The target is the effector CFEM1 from Marssonina brunnea f. sp. multigermtubi.

Target sequence: QSTAELAAQIPSCAQTCLATAITGAGCTAGDYACQCGTSQNTITASATPCVISACTSEEALNTQRTTSQICALVAAGSASSPSASSSASASASSSASSTSGAASASASASSSASSASAAASALTLAHPIPNPSHPPSPTIQTNLRKKVRNSNRLTPASLSSVSSALVSSASSVRASASSAVSAATTAANPAATT

Starting minibinder sequence: NPDEEELQELLNMLRSFSRKISMYARRTRRFQRRLRSPSGSRADARIQASFIRALIRIIDMIQERIRRVERRVARVDRRMQRAAQ

Folding the sequences together gives this model.
Amino acid sequence: QSTAELAAQIPSCAQTCLATAITGAGCTAGDYACQCGTSQNTITASATPCVISACTSEEALNTQRTTSQICALVAAGSASSPSASSSASASASSSASSTSGAASASASASSSASSASAAASALTLAHPIPNPSHPPSPTIQTNLRKKVRNSNRLTPASLSSVSSALVSSASSVRASASSAVSAATTAANPAATT
Amino acid sequence: NPDEEELQELLNMLRSFSRKISMYARRTRRFQRRLRSPSGSRADARIQASFIRALIRIIDMIQERIRRVERRVARVDRRMQRAAQ
Repeated sequence: QSTAELAAQIPSCAQTCLATAITGAGCTAGDYACQCGTSQNTITASATPCVISACTSEEALNTQRTTSQICALVAAGSASSPSASSSASASASSSASSTSGAASASASASSSASSASAAASALTLAHPIPNPSHPPSPTIQTNLRKKVRNSNRLTPASLSSVSSALVSSASSVRASASSAVSAATTAANPAATT
Repeated sequence: NPDEEELQELLNMLRSFSRKISMYARRTRRFQRRLRSPSGSRADARIQASFIRALIRIIDMIQERIRRVERRVARVDRRMQRAAQ
């Protein structure tokens, strides 16, 4: 894959943001050595709020992946030492450390995903569709038992239950993400913890 | 019915938040797996950590928006209860 092909994969919302940030950092469009080198921190910091505002979470994620691949190709294409490439990558790391806007991390399917799935199931229950993965029959008998009490499918109580489940799921994902950041920080700099 | 319309709008917002939370949960797990992998580097760990920090800030914004939805649901509930008496 070429750098031009990867650059074309960047969503248009992010391309506008990146073009502004690249020019603001003093790099020329298409000058990937500049963009992946000393100016990478500046470009990432400048582009991040714009990408978050203009793009969806999926688009921001694709942007992060694609730009990382471009810089990896630039590093691989140079005959220079891996130290220089590592240094440029470390500069990108620093910029990425200060970047809050890539929003490029995808949610993982873990125990947190279990909680998110439960919240999605609760949203499905509020949906006016018949049970998509439910065995037939017991739901009808339950309704006959209390045939008028719960005829409304969309109630404030059901939405309150869904919102509480979503807050719990988000807190679980946040806790898992915080743990992952702490582990990564320790792995990157173990002497600091001693 | 305007109360039902508002509840439907709030449900649609919650569905959108649910999709985003699920996506961020999957990304966090993938990142954790990369940290356990022997092929991971310290430089890669720093890059991934900065993206996950951004994720945390976005999750905080989503939680704030969900709390606003909860308040709107509570207001709708009180209106419907008054109308029902």

Every structure and binding effect described here was computed, not measured.

Versus the starting design, which served as the first reference, the Phe31Trp variant was predicted to bind about equally well. Phe31, on the binder's first helix, had no stable partner, whereas tryptophan lay against target Ser121, Ala122 and Leu123 in a different pose. The added contact brought no evident benefit, and the mutation was dropped.

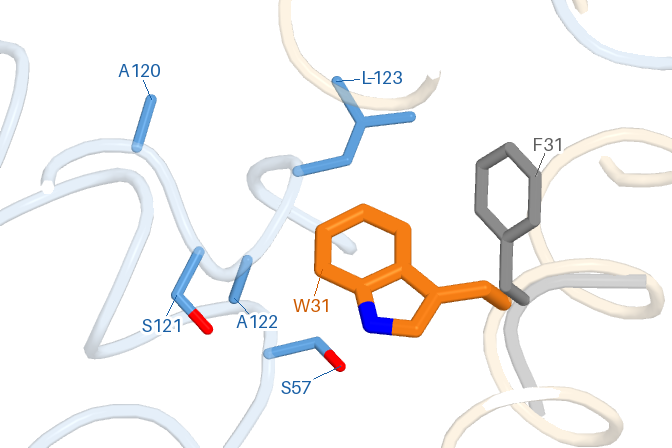
Phe31Trp, with the old binder overlaid on the new pose, the old side chain gray, the new one orange, and target Ser57 and Ala120 to Leu123 blue. In every panel, a dashed line is a polar contact in that particular model; a bond that most other predictions lack is treated as absent in the text.

Carrying Arg30Glu, the design was expected to bind more strongly, and it became the reference. Arginine had made no consistent contact, and glutamate only grazed target Ser57. The pose shifted, bringing binder Ile21 onto target Leu166 and binder Arg34 onto target Leu61. An acidic side chain may have eased repulsion in this arginine-rich stretch of the first helix.

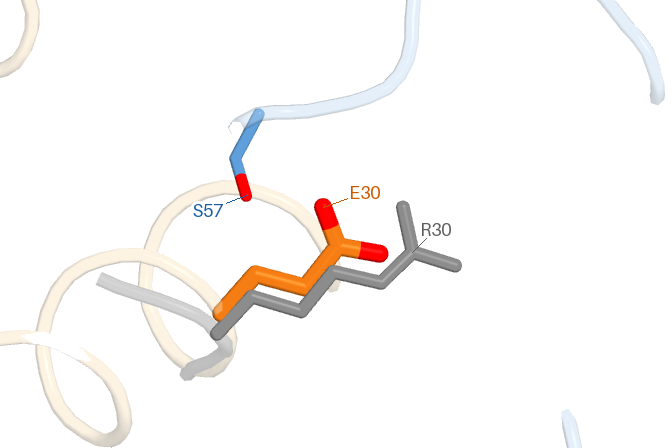
Arg30Glu beside target Ser57, with the old binder overlaid on the new pose.

Arg15Gln and Ile47Leu were evaluated together, and their predicted effect was neutral. On the first helix, position 15 exchanged target Val148 for Leu123. On the second, Leu47 retained target Gln64 but lost Leu61, and the salt bridge from binder Asp44 to target Arg65 disappeared. New contacts from binder Tyr24 may have compensated. Neither mutation was kept.

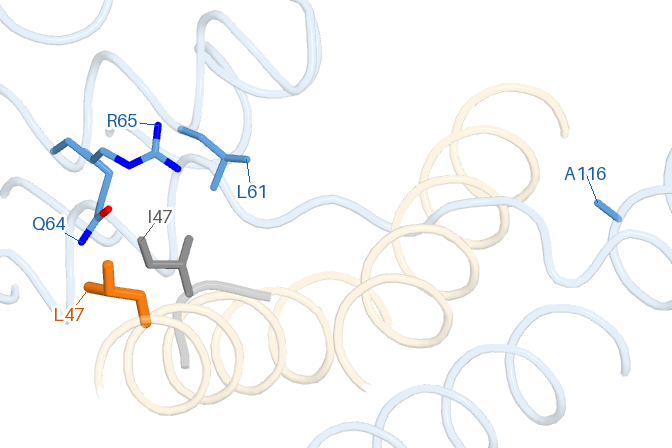
Ile47Leu with target Leu61, Gln64 and Arg65.

Following Arg34His, the target was expected to be bound about as well as by the reference. Histidine preserved the first helix's packing against target Glu58 and Leu61 while removing a positive charge near target Arg65. Relieving that repulsion apparently gave no net gain, so Arg34 stayed.

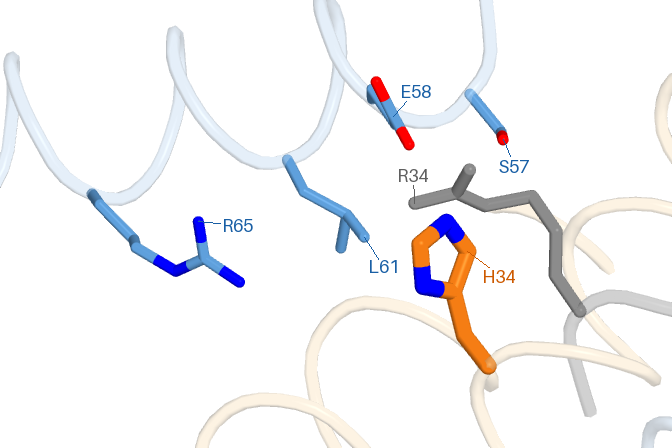
Arg34His with target Ser57, Glu58, Leu61 and Arg65.

For the Glu30Tyr variant, the computed verdict was detrimental. Tyrosine rested against target Ser57 and Glu58, making more contact than glutamate had, but the pose shifted and binder Thr28 and Ala45 lost packing on the target's long helix. Losing the negative charge may also have mattered. Glu30 was retained.

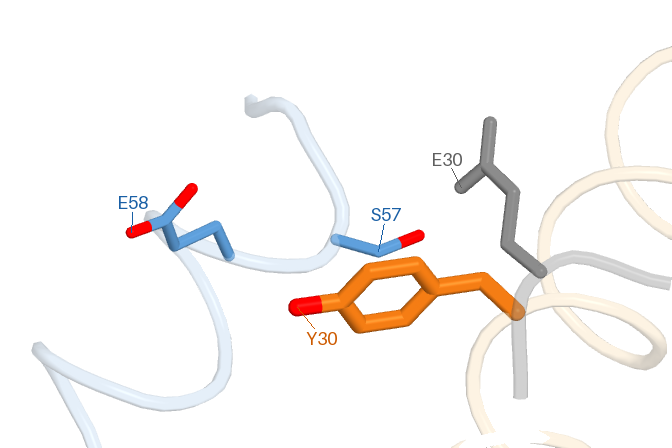
Glu30Tyr beside target Ser57 and Glu58.

Versus the reference, the variant with Leu7Trp and Ile52Met was predicted to be an equally good binder. Near the binder's amino terminus, Trp7 gained target Arg153 but gave up Thr155 and Pro156. On the second helix, Met52 kept isoleucine's contacts with target Ala177, Ala180 and Val181 and also reached Ala107 and Ser108. Gains and losses may have cancelled, and the pair was set aside.

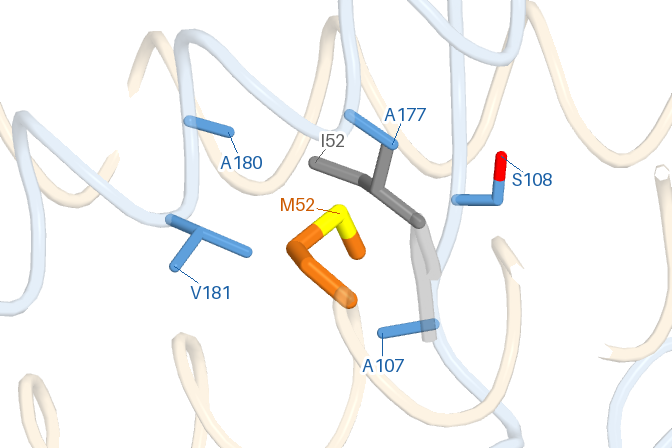
Binder Ile52Met with target Ala107, Ser108, Ala177, Ala180 and Val181.

Carrying Ile21Leu, the design was modelled as a slightly stronger binder and became the reference. From the middle of the first helix, isoleucine had touched target Leu166, Ser169 and Ala170, while leucine kept only Ala170. The shifted pose added packing between binder Gln63 and target Val167, but the contacts did not clearly explain the small gain.

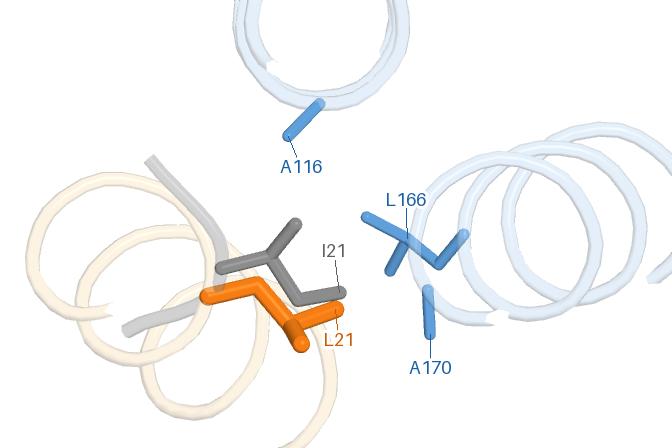
Ile21Leu near target Ala116, Leu166 and Ala170, with the old binder overlaid on the new pose.

Leu21Ile and Ile52Leu were evaluated together, and the prediction was favorable, making this variant the reference. Restored Ile21 regained target Leu166 and Ser169, while Leu52 added target Ala180 to Ala177 and Val181. Because the reversion undid a slightly helpful change, Leu52 was the likelier source of the gain. Isoleucine had also reached Ala180 in an earlier model, so leucine's shape or greater helix propensity may have mattered more than that contact.

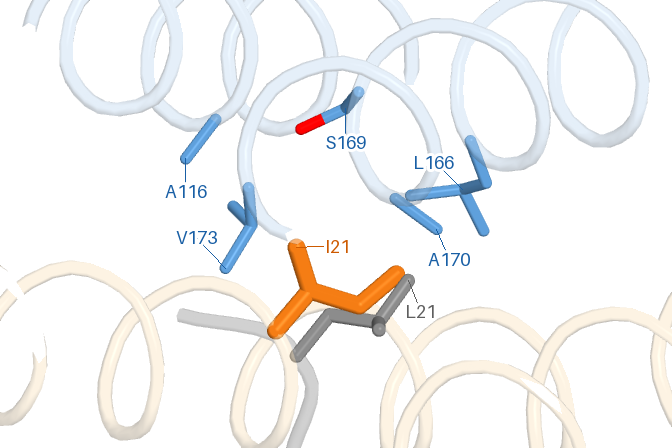
Leu21Ile with target Leu166, Ser169, Ala170 and Val173.

Following Met61Arg and Glu70Gln, both on the second helix, predicted binding was essentially unchanged. Met61 had no regular partner, and arginine merely brushed target Pro49. Gln70 packed against and hydrogen-bonded to target Ser163, as glutamate had. Neither mutation was carried forward.

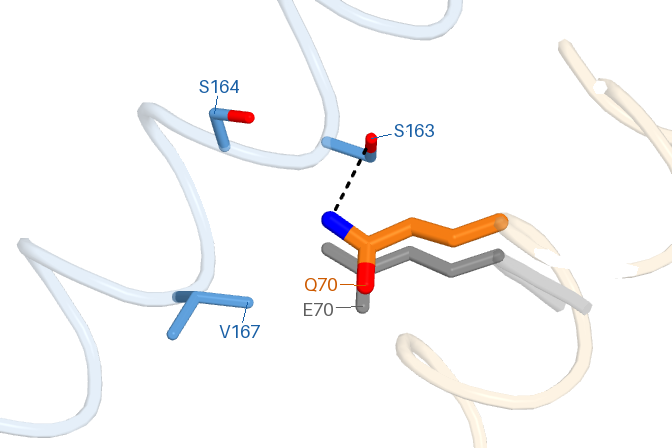
Glu70Gln with target Ser163, Ser164 and Val167.

For Glu70Gln alone, the computed verdict was inconsequential. An amide can hydrogen-bond to a serine hydroxyl much as a carboxylate can, and the bond to target Ser163 again survived. The charge therefore seemed dispensable, although Glu70 remained in the reference.

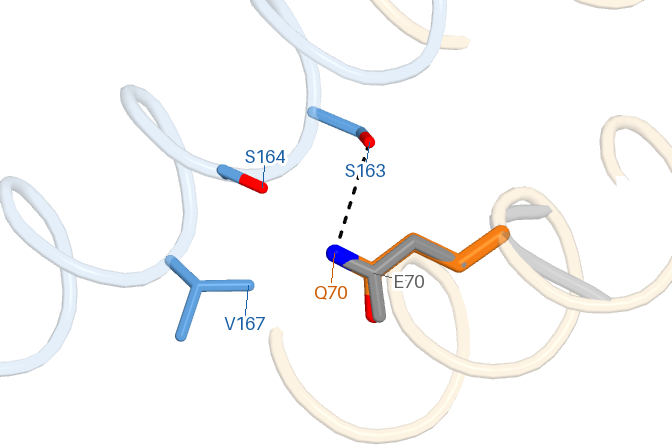
Glu70Gln near target Ser163, Ser164 and Val167, with the old binder overlaid on the new pose.

Versus the reference, the variant with Phe51Met and Arg57Met was predicted to be the weaker binder and was discarded. From the second helix, Phe51 had nestled among target Thr48, Val51, Ile52, Ala60 and Gln64, whereas methionine reached only Ala60 and Gln64. Binder position 57 also lost its contact with target Ala103. A flexible chain plausibly filled the aromatic ring's site poorly, though neither mutation was tested alone.

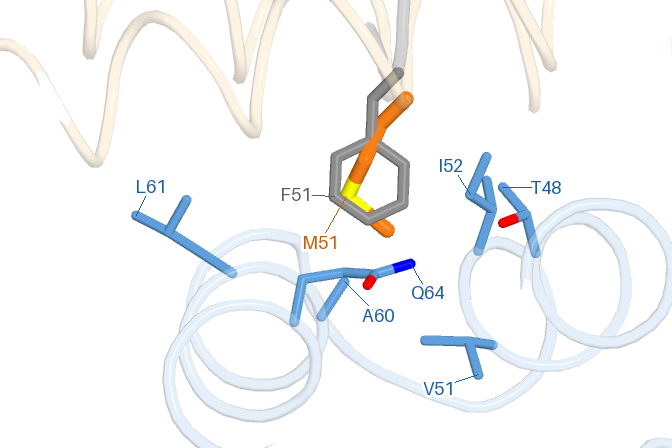
Phe51Met among target Thr48, Val51, Ile52, Ala60, Leu61 and Gln64.

Carrying Arg34His, now alongside Leu52, the design was expected to bind no differently from the reference. Here arginine formed a salt bridge with target Glu58 while sitting close to target Arg65, and histidine kept only the packing against target Leu61. Removing an attraction and a repulsion together may have balanced out. Arg34 again stayed.

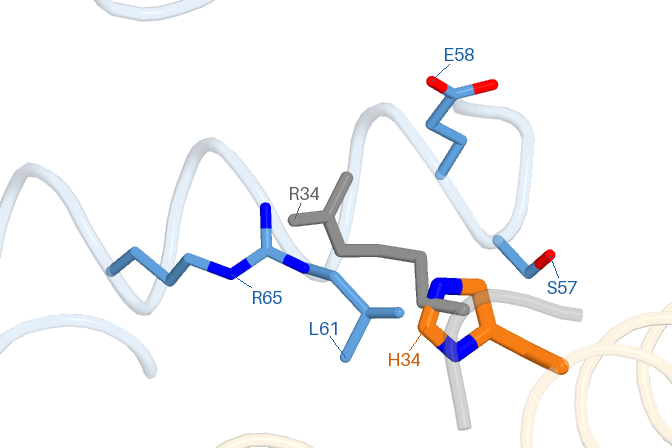
Arg34His beside target Ser57, Glu58, Leu61 and Arg65.

Arg15Thr and Ile47Tyr were evaluated as a pair, and the prediction was unfavorable. Thr15 hydrogen-bonded to target His127, where this reference's arginine had no lasting contact. Tyr47 left target Leu61, reached Arg65 and hydrogen-bonded to Ser68. The new bonds may not have repaid lost packing there and at binder Leu7 and Gln8. The pair was rejected, with neither mutation singled out.

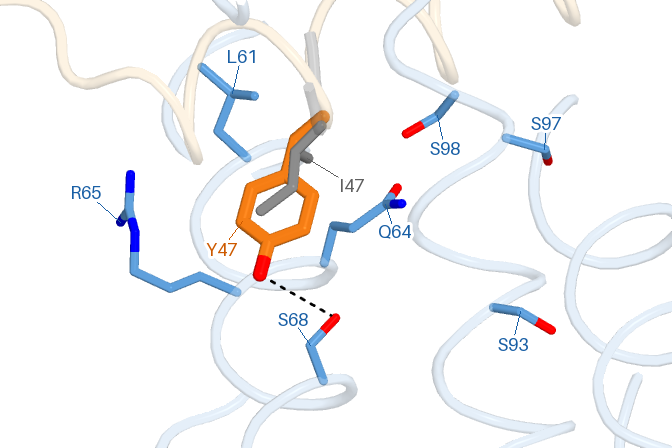
Ile47Tyr with target Leu61, Gln64, Arg65 and Ser68.

Following Asp77Met, the target was expected to be bound about as well as before. Late in the second helix, both side chains leaned on target Pro156. A more hydrophobic partner for that proline seemed to offer no advantage, and Asp77 was kept.

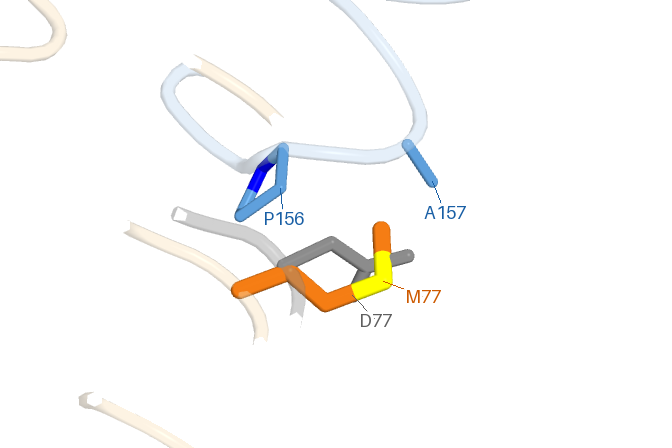
Asp77Met beside target Pro156 and Ala157.

For the variant with Leu55Ile and Gln63Ile, the computed verdict was beneficial, and both second-helix mutations entered the reference. Position 55 touched target Ile52 before and after. Ile63 stayed on target Ala170 but gave up glutamine's hydrogen bonds to target Ser171 and the Val167 backbone. Nearby, binder Arg67 gained packing on Val167, and binder Glu70 lost its bond to target Ser163. A nonpolar side chain may suit the surface around Ala170 because it costs less to remove from water, but a better fit at position 55 could also have contributed.

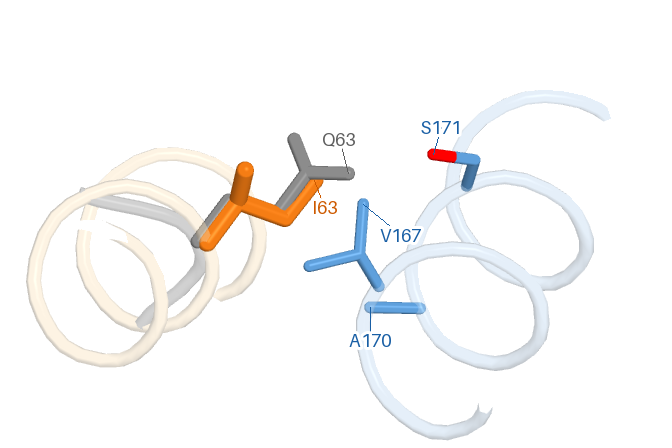
Gln63Ile near target Val167, Ala170 and Ser171, with the old binder overlaid on the new pose.

Versus that reference, the Ala54Phe variant was predicted to bind more weakly and was not kept. The second-helix alanine had only skimmed target Thr48 and Ile52, while phenylalanine pressed against both, as well as Pro49 and Ala109. Meanwhile, binder Arg27 lost its packing on target Ile52, and binder Leu7 and Arg42 lost target Pro156 and Pro190, respectively. The ring may have crowded a site that its neighbors already served.

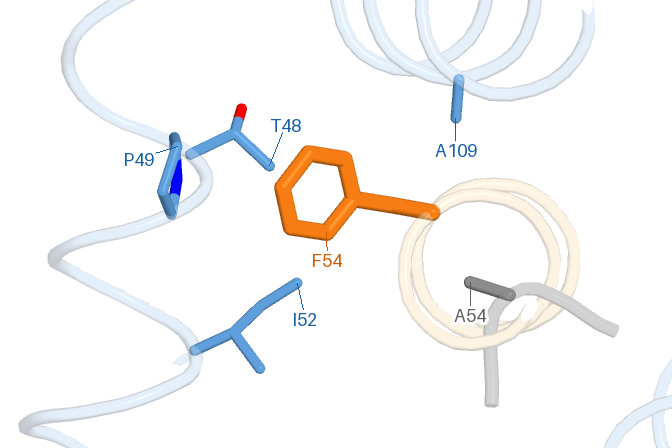
Ala54Phe with target Thr48, Pro49, Ile52 and Ala109.

The best design overall carried Arg30Glu, Ile52Leu, Leu55Ile and Gln63Ile. It was predicted to bind far better than the start, and its interface was modelled with confidence.

Final sequence: NPDEEELQELLNMLRSFSRKISMYARRTREFQRRLRSPSGSRADARIQASFLRAIIRIIDMIIERIRRVERRVARVDRRMQRAAQ

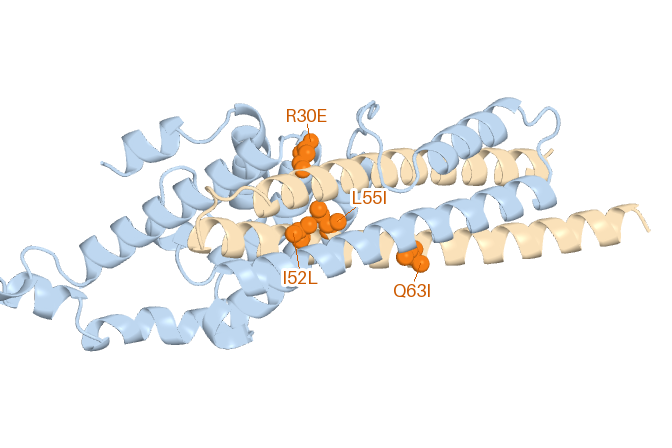
The final complex, with the target pale blue, the binder pale orange and side chains that differ from the start as orange spheres.

Taken together, the predictions favored a largely aliphatic binder face along the target from Leu154 to Pro190. Binder Leu7, Leu11 and Val73 covered one end, Leu14, Ile21 and Ile66 gathered around target Leu166, and Leu52, Ile56, Ile59 and Ile63 followed the alanine- and valine-rich surface beyond. Polar links accompanied this packing, including binder Asp60 to target Arg174 and binder Arg53 to target Thr185, though these positions were never varied.

On the second patch, from target Thr48 to Arg65, the favored binder had an aromatic ring at position 51, branched aliphatic side chains at 47 and 55, and a small residue at 54, with glutamate preferred over arginine or tyrosine at 30. The evidence for positions 47, 51, 55 and 63 came only from paired mutations. Binder positions 31, 34, 70 and 77 tolerated the substitutions tried. The predictions argued against adding bulky rings at 30, 54 and possibly 47, and against treating extra local contact as progress when packing elsewhere was lost.